Engineer: Which surface does this nanobody cover? The target is a substrate-binding periplasmic protein from an uncultured Cloacibacillus species.

Target sequence: MKRFFAAIAAALTLFAAGGAEAAALRVGTDADFQPYEYYREGDGAFTGFDVELMEELAKLMGYDGVEFVEVSFHDLLGGLNEDKYDAAIAALIVTAERRHEADFSVPYAEDHTVTVTVTGRAAPVGKNMKTVTEKGTTHMVFAQQNYAQQGEIIVADNIKQAVDLIFAGKAGRAVTSKLSARYLIENVYDGRLVITSEDGVAQPLAIAVRKGNAELLDKINDALARYKESGAYDKLYAKYFGADK

Starting nanobody: QVQLVESGGGLVQAGGSLRLSCAASGLTYWIYDMAWFRRAPGKEREFVAAIILFFGTTNYADSVKGRFTISRDHAKNTVSLQMNSLRPEDTAVYYCAAVHLLSRVILTEEEEYDYWGQGTRVTVSA

Here is the predicted structure of the unmutated complex.
Amino acid sequence: MKRFFAAIAAALTLFAAGGAEAAALRVGTDADFQPYEYYREGDGAFTGFDVELMEELAKLMGYDGVEFVEVSFHDLLGGLNEDKYDAAIAALIVTAERRHEADFSVPYAEDHTVTVTVTGRAAPVGKNMKTVTEKGTTHMVFAQQNYAQQGEIIVADNIKQAVDLIFAGKAGRAVTSKLSARYLIENVYDGRLVITSEDGVAQPLAIAVRKGNAELLDKINDALARYKESGAYDKLYAKYFGADK
Amino acid sequence: QVQLVESGGGLVQAGGSLRLSCAASGLTYWIYDMAWFRRAPGKEREFVAAIILFFGTTNYADSVKGRFTISRDHAKNTVSLQMNSLRPEDTAVYYCAAVHLLSRVILTEEEEYDYWGQGTRVTVSA
Repeated sequence: MKRFFAAIAAALTLFAAGGAEAAALRVGTDADFQPYEYYREGDGAFTGFDVELMEELAKLMGYDGVEFVEVSFHDLLGGLNEDKYDAAIAALIVTAERRHEADFSVPYAEDHTVTVTVTGRAAPVGKNMKTVTEKGTTHMVFAQQNYAQQGEIIVADNIKQAVDLIFAGKAGRAVTSKLSARYLIENVYDGRLVITSEDGVAQPLAIAVRKGNAELLDKINDALARYKESGAYDKLYAKYFGADK
Repeated sequence: QVQLVESGGGLVQAGGSLRLSCAASGLTYWIYDMAWFRRAPGKEREFVAAIILFFGTTNYADSVKGRFTISRDHAKNTVSLQMNSLRPEDTAVYYCAAVHLLSRVILTEEEEYDYWGQGTRVTVSA
């Protein structure tokens, strides 16, 4: 089913002119990264770990909710600096390069880079194997560093395109998020994908704000600490990723 | 305002065990990382173990991996270091350290840590 342009409608439904203290927090995201942020099959609801987390943090911070603004992942931090939104959440792994473009909250999760193949498909011996990864991600950097000597690195716009390419036989492996891959294997592809390797380095996920917005950053960090202390964070984490952290 | 107080040091025979504790006050527990460093006589201070308090994720120096366990107790605002199979080369002053997550880049580097305890002495006799 094709991706729907619900972002424009969602942004318009949150216009609350005149409700200054109870205004919505504007948050940029890329809504094609299950289970962090995505449109649920069946009812088309915008949901995910990042979505529910951000909504709870906004409530703790005193906002009347969240206005999500959908952008592509590679444009996400640019949109923050263009004042299209006040914060961004999209399973953003904190890197030294990204710290030059934005300020980041304390981490709200940790993830890893994994290699994924189609279940039961033998790797070609002594042949070039193309690798697909997602544009602008740390997983793309990992793929370039580890697989470029074995064949072409195909850069996809999103995880669905990457998965389509390996099912079509256009690439032999995909390189993506461990937590996303585990969710997709179990809940979307019914075990037709398998993780074949995992990077051992934990990668922190955090919420981005415009550089210098210390006030919003402090509020986000305080809300995260309170959400963790209440036990609600652990319940939300278990809902999407299981209790085993 | 942030204060770190170590306890549990002492004299122990090689092969024995000790448990160090670090009590933290004046900080918001979940948004800090905590670590143990040690200084042996005549040596520079070196990394031992760290824990990300929010997630419980741990990191160990190779020299102590498998023998030492860092753990957290948010109810008591403490971090502990269980030291098993102790060796004479583990003899050192052990320091508790803490850093706000926004300030930290590398868990194993002592320069990243803003707050330090006074240390507790561990002596492992042959």

Analyst: It covers a loop running into a strand, plus a neighboring helical surface, where hydrophobic and charged side chains mix. Every structure and outcome here is computed, and none rests on a binding measurement. Numbering is sequential along each chain, with no antibody scheme.

Engineer: In the binder's CDR1, Trp30 lies against target Lys228 and Glu229 and hydrogen-bonds to the latter. What does Trp30 to Ser do?

Analyst: Predicted affinity is lower, so the start remains the running best. No reliable pose emerges, but serine is probably too short to cover those long side chains as the indole does.

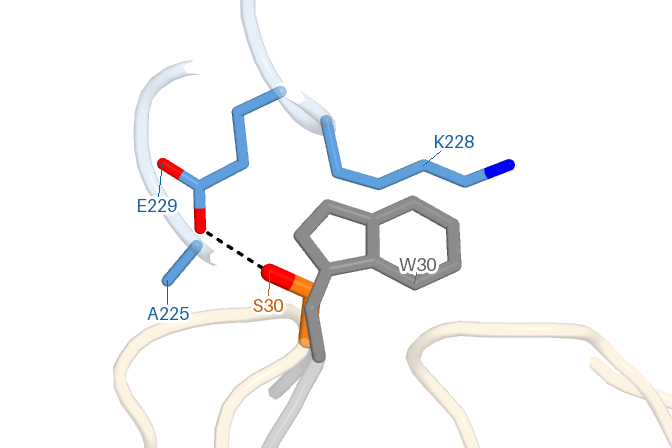
Trp30 to Ser is shown with the old side chain gray, the new one orange, and target Ala225, Lys228 and Glu229 blue. Each close-up shows one of several predicted models, with close polar atoms joined by dashes; the text follows the consensus of the predictions, so the two can differ.

Engineer: What about Trp30 to Gln with Phe55 to Tyr? Phe55, in CDR2, rests along target Pro107 through Glu110.

Analyst: That design ranks lower, and its placement is uncertain. Losing the indole or adding a hydroxyl to a packed ring could each be responsible.

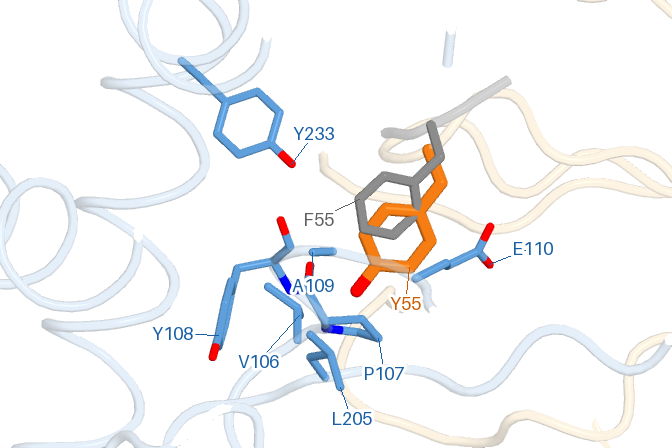
Phe55 to Tyr is laid onto the earlier pose, near target Pro107 through Glu110 and Tyr233.

Engineer: In CDR3, Leu102 contacts target Ser105 and Val106. How does Leu102 to Glu fare?

Analyst: It scores above the start and becomes the running best. Glu102 only grazes target Arg99 and Pro107, so the contacts explain little. A polar side chain may suit this spot, perhaps helped by the arginine's positive charge.

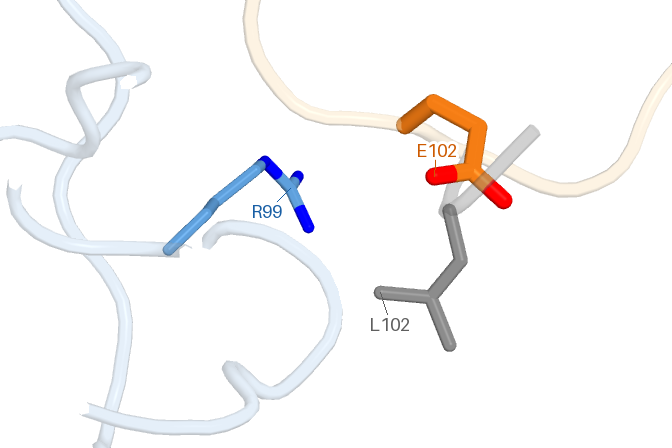
Leu102 to Glu appears beside target Arg99, with the old binder laid onto the new pose.

Engineer: Take Thr28 to Tyr, Glu102 to Tyr and Arg104 to Ile. Besides Glu102's light contacts, Thr28 brushes target Ala225, and Arg104 leans on target Pro204.

Analyst: The calculation strongly disfavors the combination and cannot place it reliably. Two added rings might crowd the interface, or Arg104 may be missed.

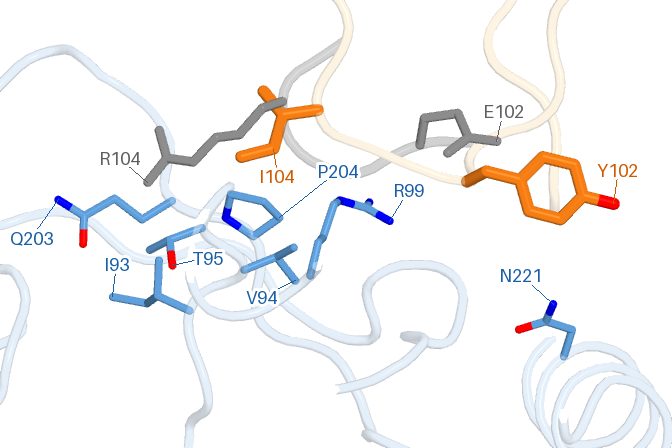
Glu102 to Tyr and Arg104 to Ile are overlaid on the earlier pose, near target Val94, Arg99 and Pro204.

Engineer: And Phe54 to Arg with Arg104 to Tyr? Arg104 meets target Pro204, while Phe54 sits against target Leu224, Lys228 and Tyr233, with a backbone hydrogen bond to Lys228.

Analyst: Predicted affinity is far lower, with no dependable pose. A positive charge in a largely hydrophobic site beside a lysine is a plausible cause, though either mutation could contribute.

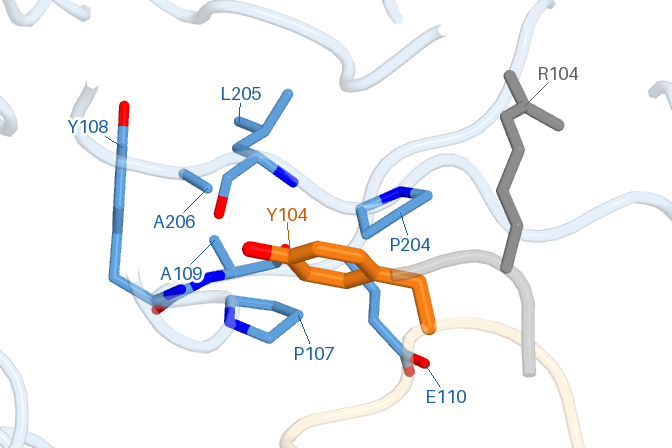
Arg104 to Tyr is laid onto the earlier pose, near target Pro107, Pro204 and Ala206.

Engineer: Binder Thr57 hydrogen-bonds to target Glu110. What happens with Thr57 to Tyr?

Analyst: It scores far below the running best. The geometry is unresolved, but tyrosine carries its hydroxyl much farther out, which probably sacrifices the bond while adding bulk.

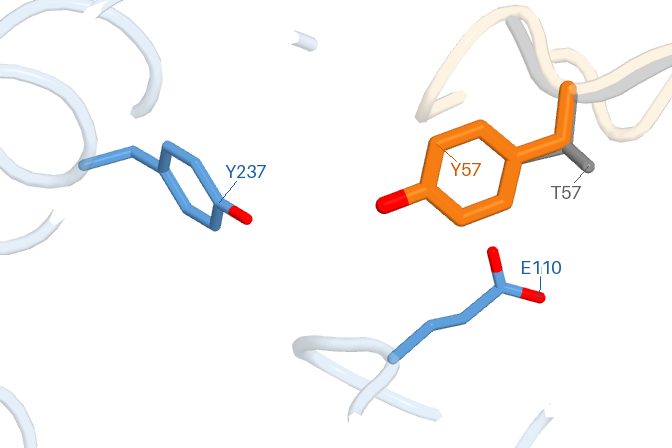
Thr57 to Tyr is superimposed on the earlier pose, with target Glu110 and Tyr237.

Engineer: Binder Ser103 makes faint contact with target Arg99. How about Ser103 to Glu?

Analyst: The ranking is essentially unchanged, and the mutation is not kept. Glu103 forms a salt bridge with Arg99 and also contacts target Val94 and Pro204. The cost of stripping water from the charges may cancel the gain.

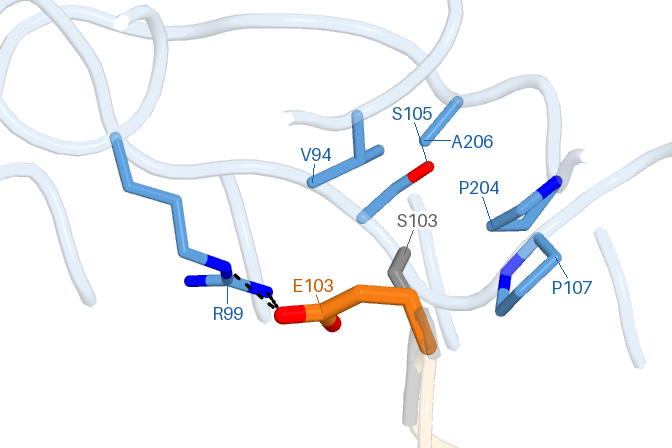
Ser103 to Glu is shown among target Val94, Arg99 and Pro204.

Engineer: Suppose Trp30 to Ser, Thr57 to Ser and Arg104 to Tyr come together. The old residues meet the target's helix, Glu110 and Pro204, respectively.

Analyst: The design ranks far lower and has no trustworthy pose. Ser30 is already disfavored alone, so it likely contributes, but the shares of the other two are unknown.

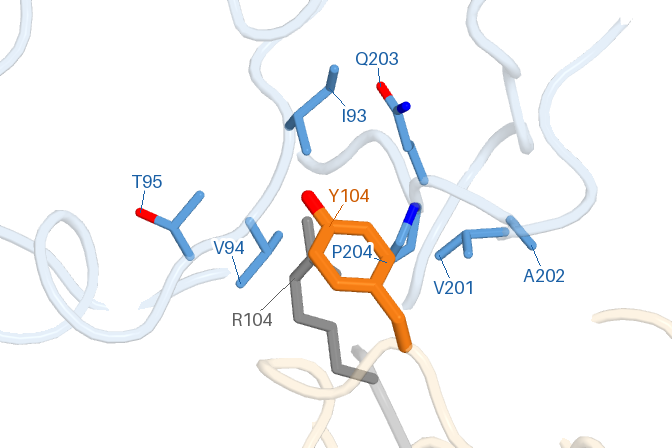
Arg104 to Tyr appears with target Val94, Gln203 and Pro204.

Engineer: What of Ile31 to Phe, Leu101 to Phe and Glu102 to Leu? On the target, Ile31 contacts Val106 and Ala225, Leu101 covers Val106 and Pro107, and Glu102 skims Arg99 and Pro107.

Analyst: Predicted affinity is much lower, and the binder's position is unclear. Two rings may not fit around Val106, and Leu102 also undoes an earlier gain.

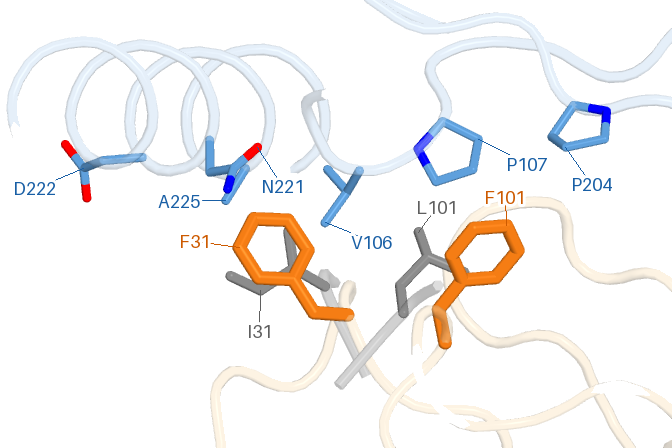
Ile31 to Phe and Leu101 to Phe are shown near target Val106, Pro107 and Ala225.

Engineer: Binder Ile52 only just reaches target Glu110. Where does Ile52 to Leu land?

Analyst: It scores far below the running best, without a credible pose. So slight a contact doesn't explain that. Isoleucine's branching near the backbone might help shape CDR2.

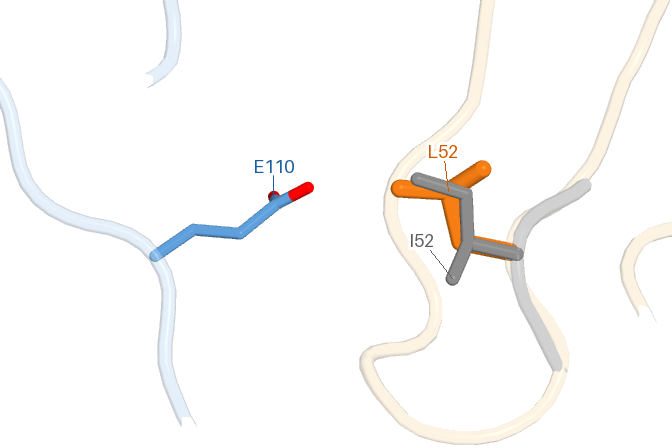
Ile52 to Leu is drawn beside target Glu110.

Engineer: Consider Ile31 to Leu, Glu102 to Ser and Ser103 to Gln. Ile31 lies against target Val106 and Ala225, and the other two both brush target Arg99.

Analyst: This design is favored by the calculation, and all three mutations enter the running best. Leu31 keeps both contacts and adds target Asn221, Ser102 lightly touches target Arg99 and Val106, and Gln103 has no lasting contact. Leucine may fit the helix better, but this comparison cannot assign credit.

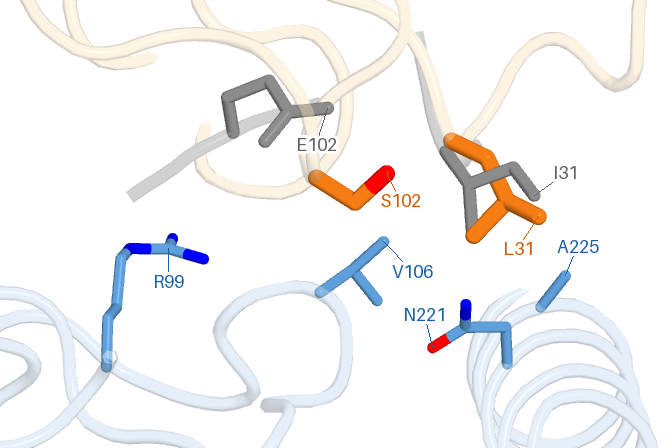
Ile31 to Leu and Glu102 to Ser appear with target Arg99, Val106, Asn221 and Ala225.

Engineer: Neither Asp33 nor Gln103 of the binder touches the target consistently. What comes of Asp33 to Ser with Gln103 to Ser?

Analyst: Predicted affinity is far higher, making this the running best. Neither serine holds a target contact, yet binder Trp30 gains target Ala225 and binder Phe54 regains target Leu224. The effect looks indirect, perhaps through how the loops settle, and could come from either mutation.

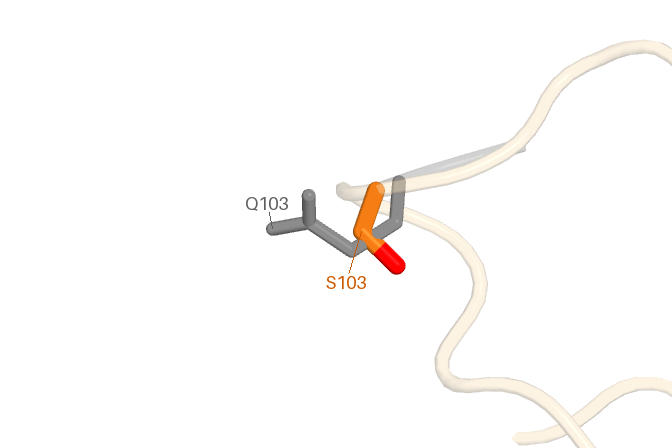
Gln103 to Ser is shown, with no target residue close enough to draw.

Engineer: How about Phe54 to Lys with Ser102 to Gly? Phe54 nestles against target Leu224, Lys228 and Tyr233, while Ser102 grazes target Arg99 and Val106.

Analyst: The pair ranks far lower, with no settled pose. As with arginine, a positive charge probably suits the Phe54 site poorly, although glycine could also loosen CDR3.

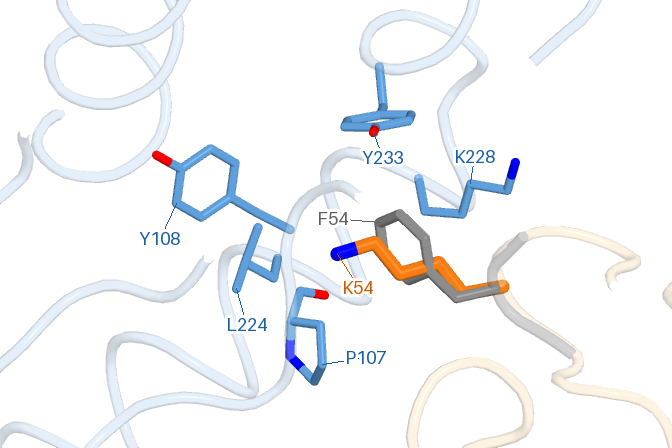
Phe54 to Lys is laid onto the earlier pose, among target Leu224, Lys228 and Tyr233.

Engineer: And Leu31 to Phe with Phe55 to Ala? Leu31 touches target Val106, Asn221 and Ala225, and Phe55 spans target Pro107 through Glu110.

Analyst: That is heavily disfavored by the calculation, which leaves the placement in doubt. Alanine would cover little of the strand, and phenylalanine may be too large at position 31.

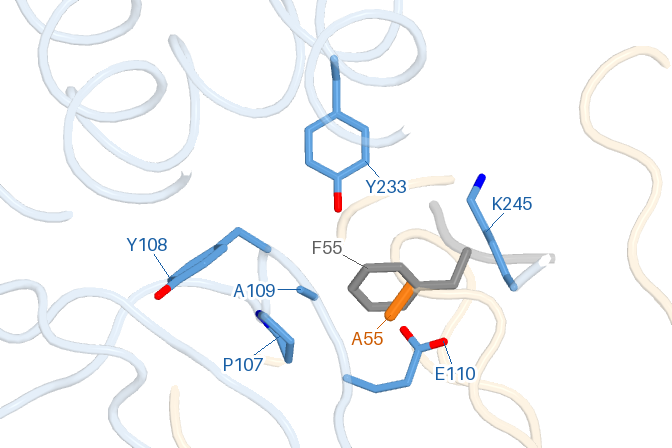
Phe55 to Ala is shown with target Pro107 through Glu110, Tyr233 and Lys245.

Engineer: What does Leu31 to Ile do alone, at that same site between target Val106, Asn221 and Ala225?

Analyst: It scores far below the running best. The pose shifts, and Ile31 keeps no stable target contact. This isolates a preference for leucine in the current background, probably a matter of shape, since the two side chains are isomers.

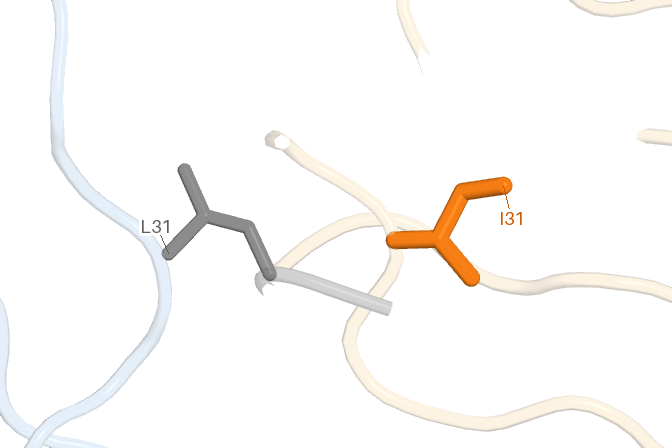
Leu31 to Ile is shown with the old binder laid onto the new pose and no target residue near enough to draw.

Engineer: Now combine Trp30 to Ser, Leu31 to Ile and Leu101 to Arg. Trp30 and Leu31 both meet the target helix at Ala225, and Leu101 covers target Val106 and Pro107.

Analyst: Predicted affinity is much lower, and no convincing pose appears. The first two mutations are each disfavored alone, so the arginine's own effect is unclear.

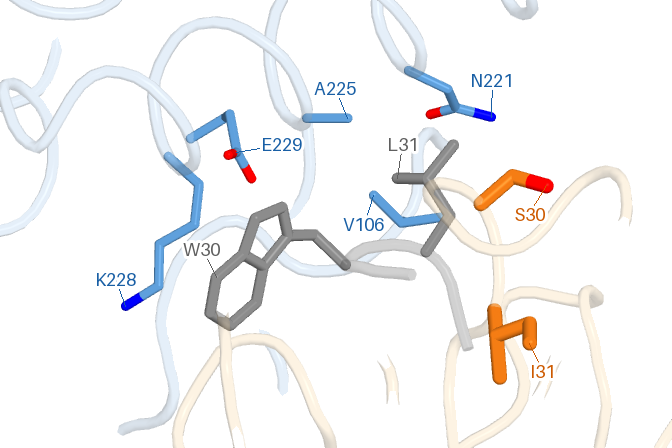
Trp30 to Ser and Leu31 to Ile are overlaid on the earlier pose, near target Val106, Ala225, Lys228 and Glu229.

Engineer: What about Ile52 to Pro with Ser102 to Glu? Ile52 skims target Glu110, and Ser102 brushes target Arg99 and Val106.

Analyst: The design ranks far lower and cannot be placed with confidence. Proline may distort the CDR2 backbone. Glu102 is favored over leucine in an earlier background, which makes proline the likelier cause without proving it.

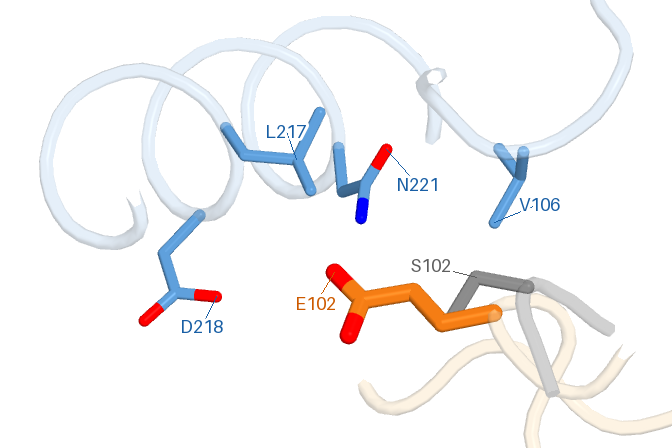
Ser102 to Glu is laid onto the earlier pose, near target Val106, Asp218 and Asn221.

Engineer: Which design is best overall?

Analyst: The one carrying Ile31 to Leu, Asp33 to Ser and Leu102 to Ser relative to the start. Its predicted affinity is far higher than the start's, and its interface is modelled with confidence.

Final nanobody: QVQLVESGGGLVQAGGSLRLSCAASGLTYWLYSMAWFRRAPGKEREFVAAIILFFGTTNYADSVKGRFTISRDHAKNTVSLQMNSLRPEDTAVYYCAAVHLSSRVILTEEEEYDYWGQGTRVTVSA

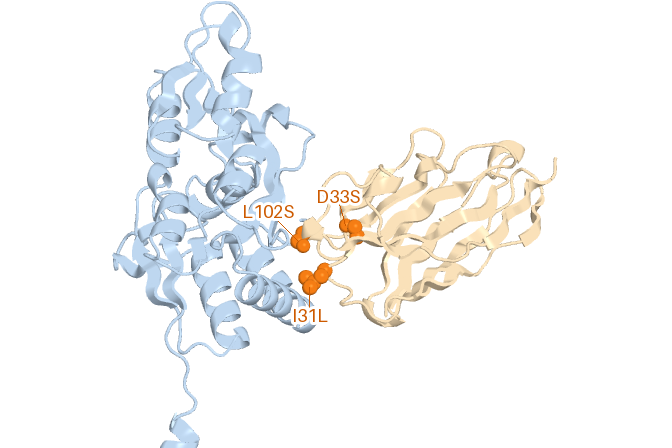
The whole final complex shows the target pale blue, the binder pale orange, and side chains that differ from the start as orange spheres.

Engineer: So what does this target want from a binder?

Analyst: The predictions favor closely fitted hydrophobic side chains, supported by hydrogen bonds. On the helical side, binder Trp30 lays a large ring over target Ala225, Lys228 and Glu229, bonding to Glu229. Binder Phe54 covers target Leu224, Lys228 and Tyr233, with a backbone bond to Lys228. Along the strand, binder Phe55 supplies an aromatic face, and Thr57 offers a short hydroxyl side chain to target Glu110. Around target Val106, the favored binder residues are leucines at 31 and 101.

The best design also keeps Ile52 and Arg104 and has small, polar serines at 33, 102 and 103, although the serines' individual contributions are unresolved. Binder Arg72 remains near the like charge of target Lys228, and no design tests it.

Single mutations argue against serine at binder position 30, isoleucine at 31, leucine at 52 and tyrosine at 57. Combined mutations argue, less directly, against positive charge at 54, alanine or tyrosine at 55, and rings at 31, 101 or 104. An added salt bridge to target Arg99 from position 103 brings no predicted gain.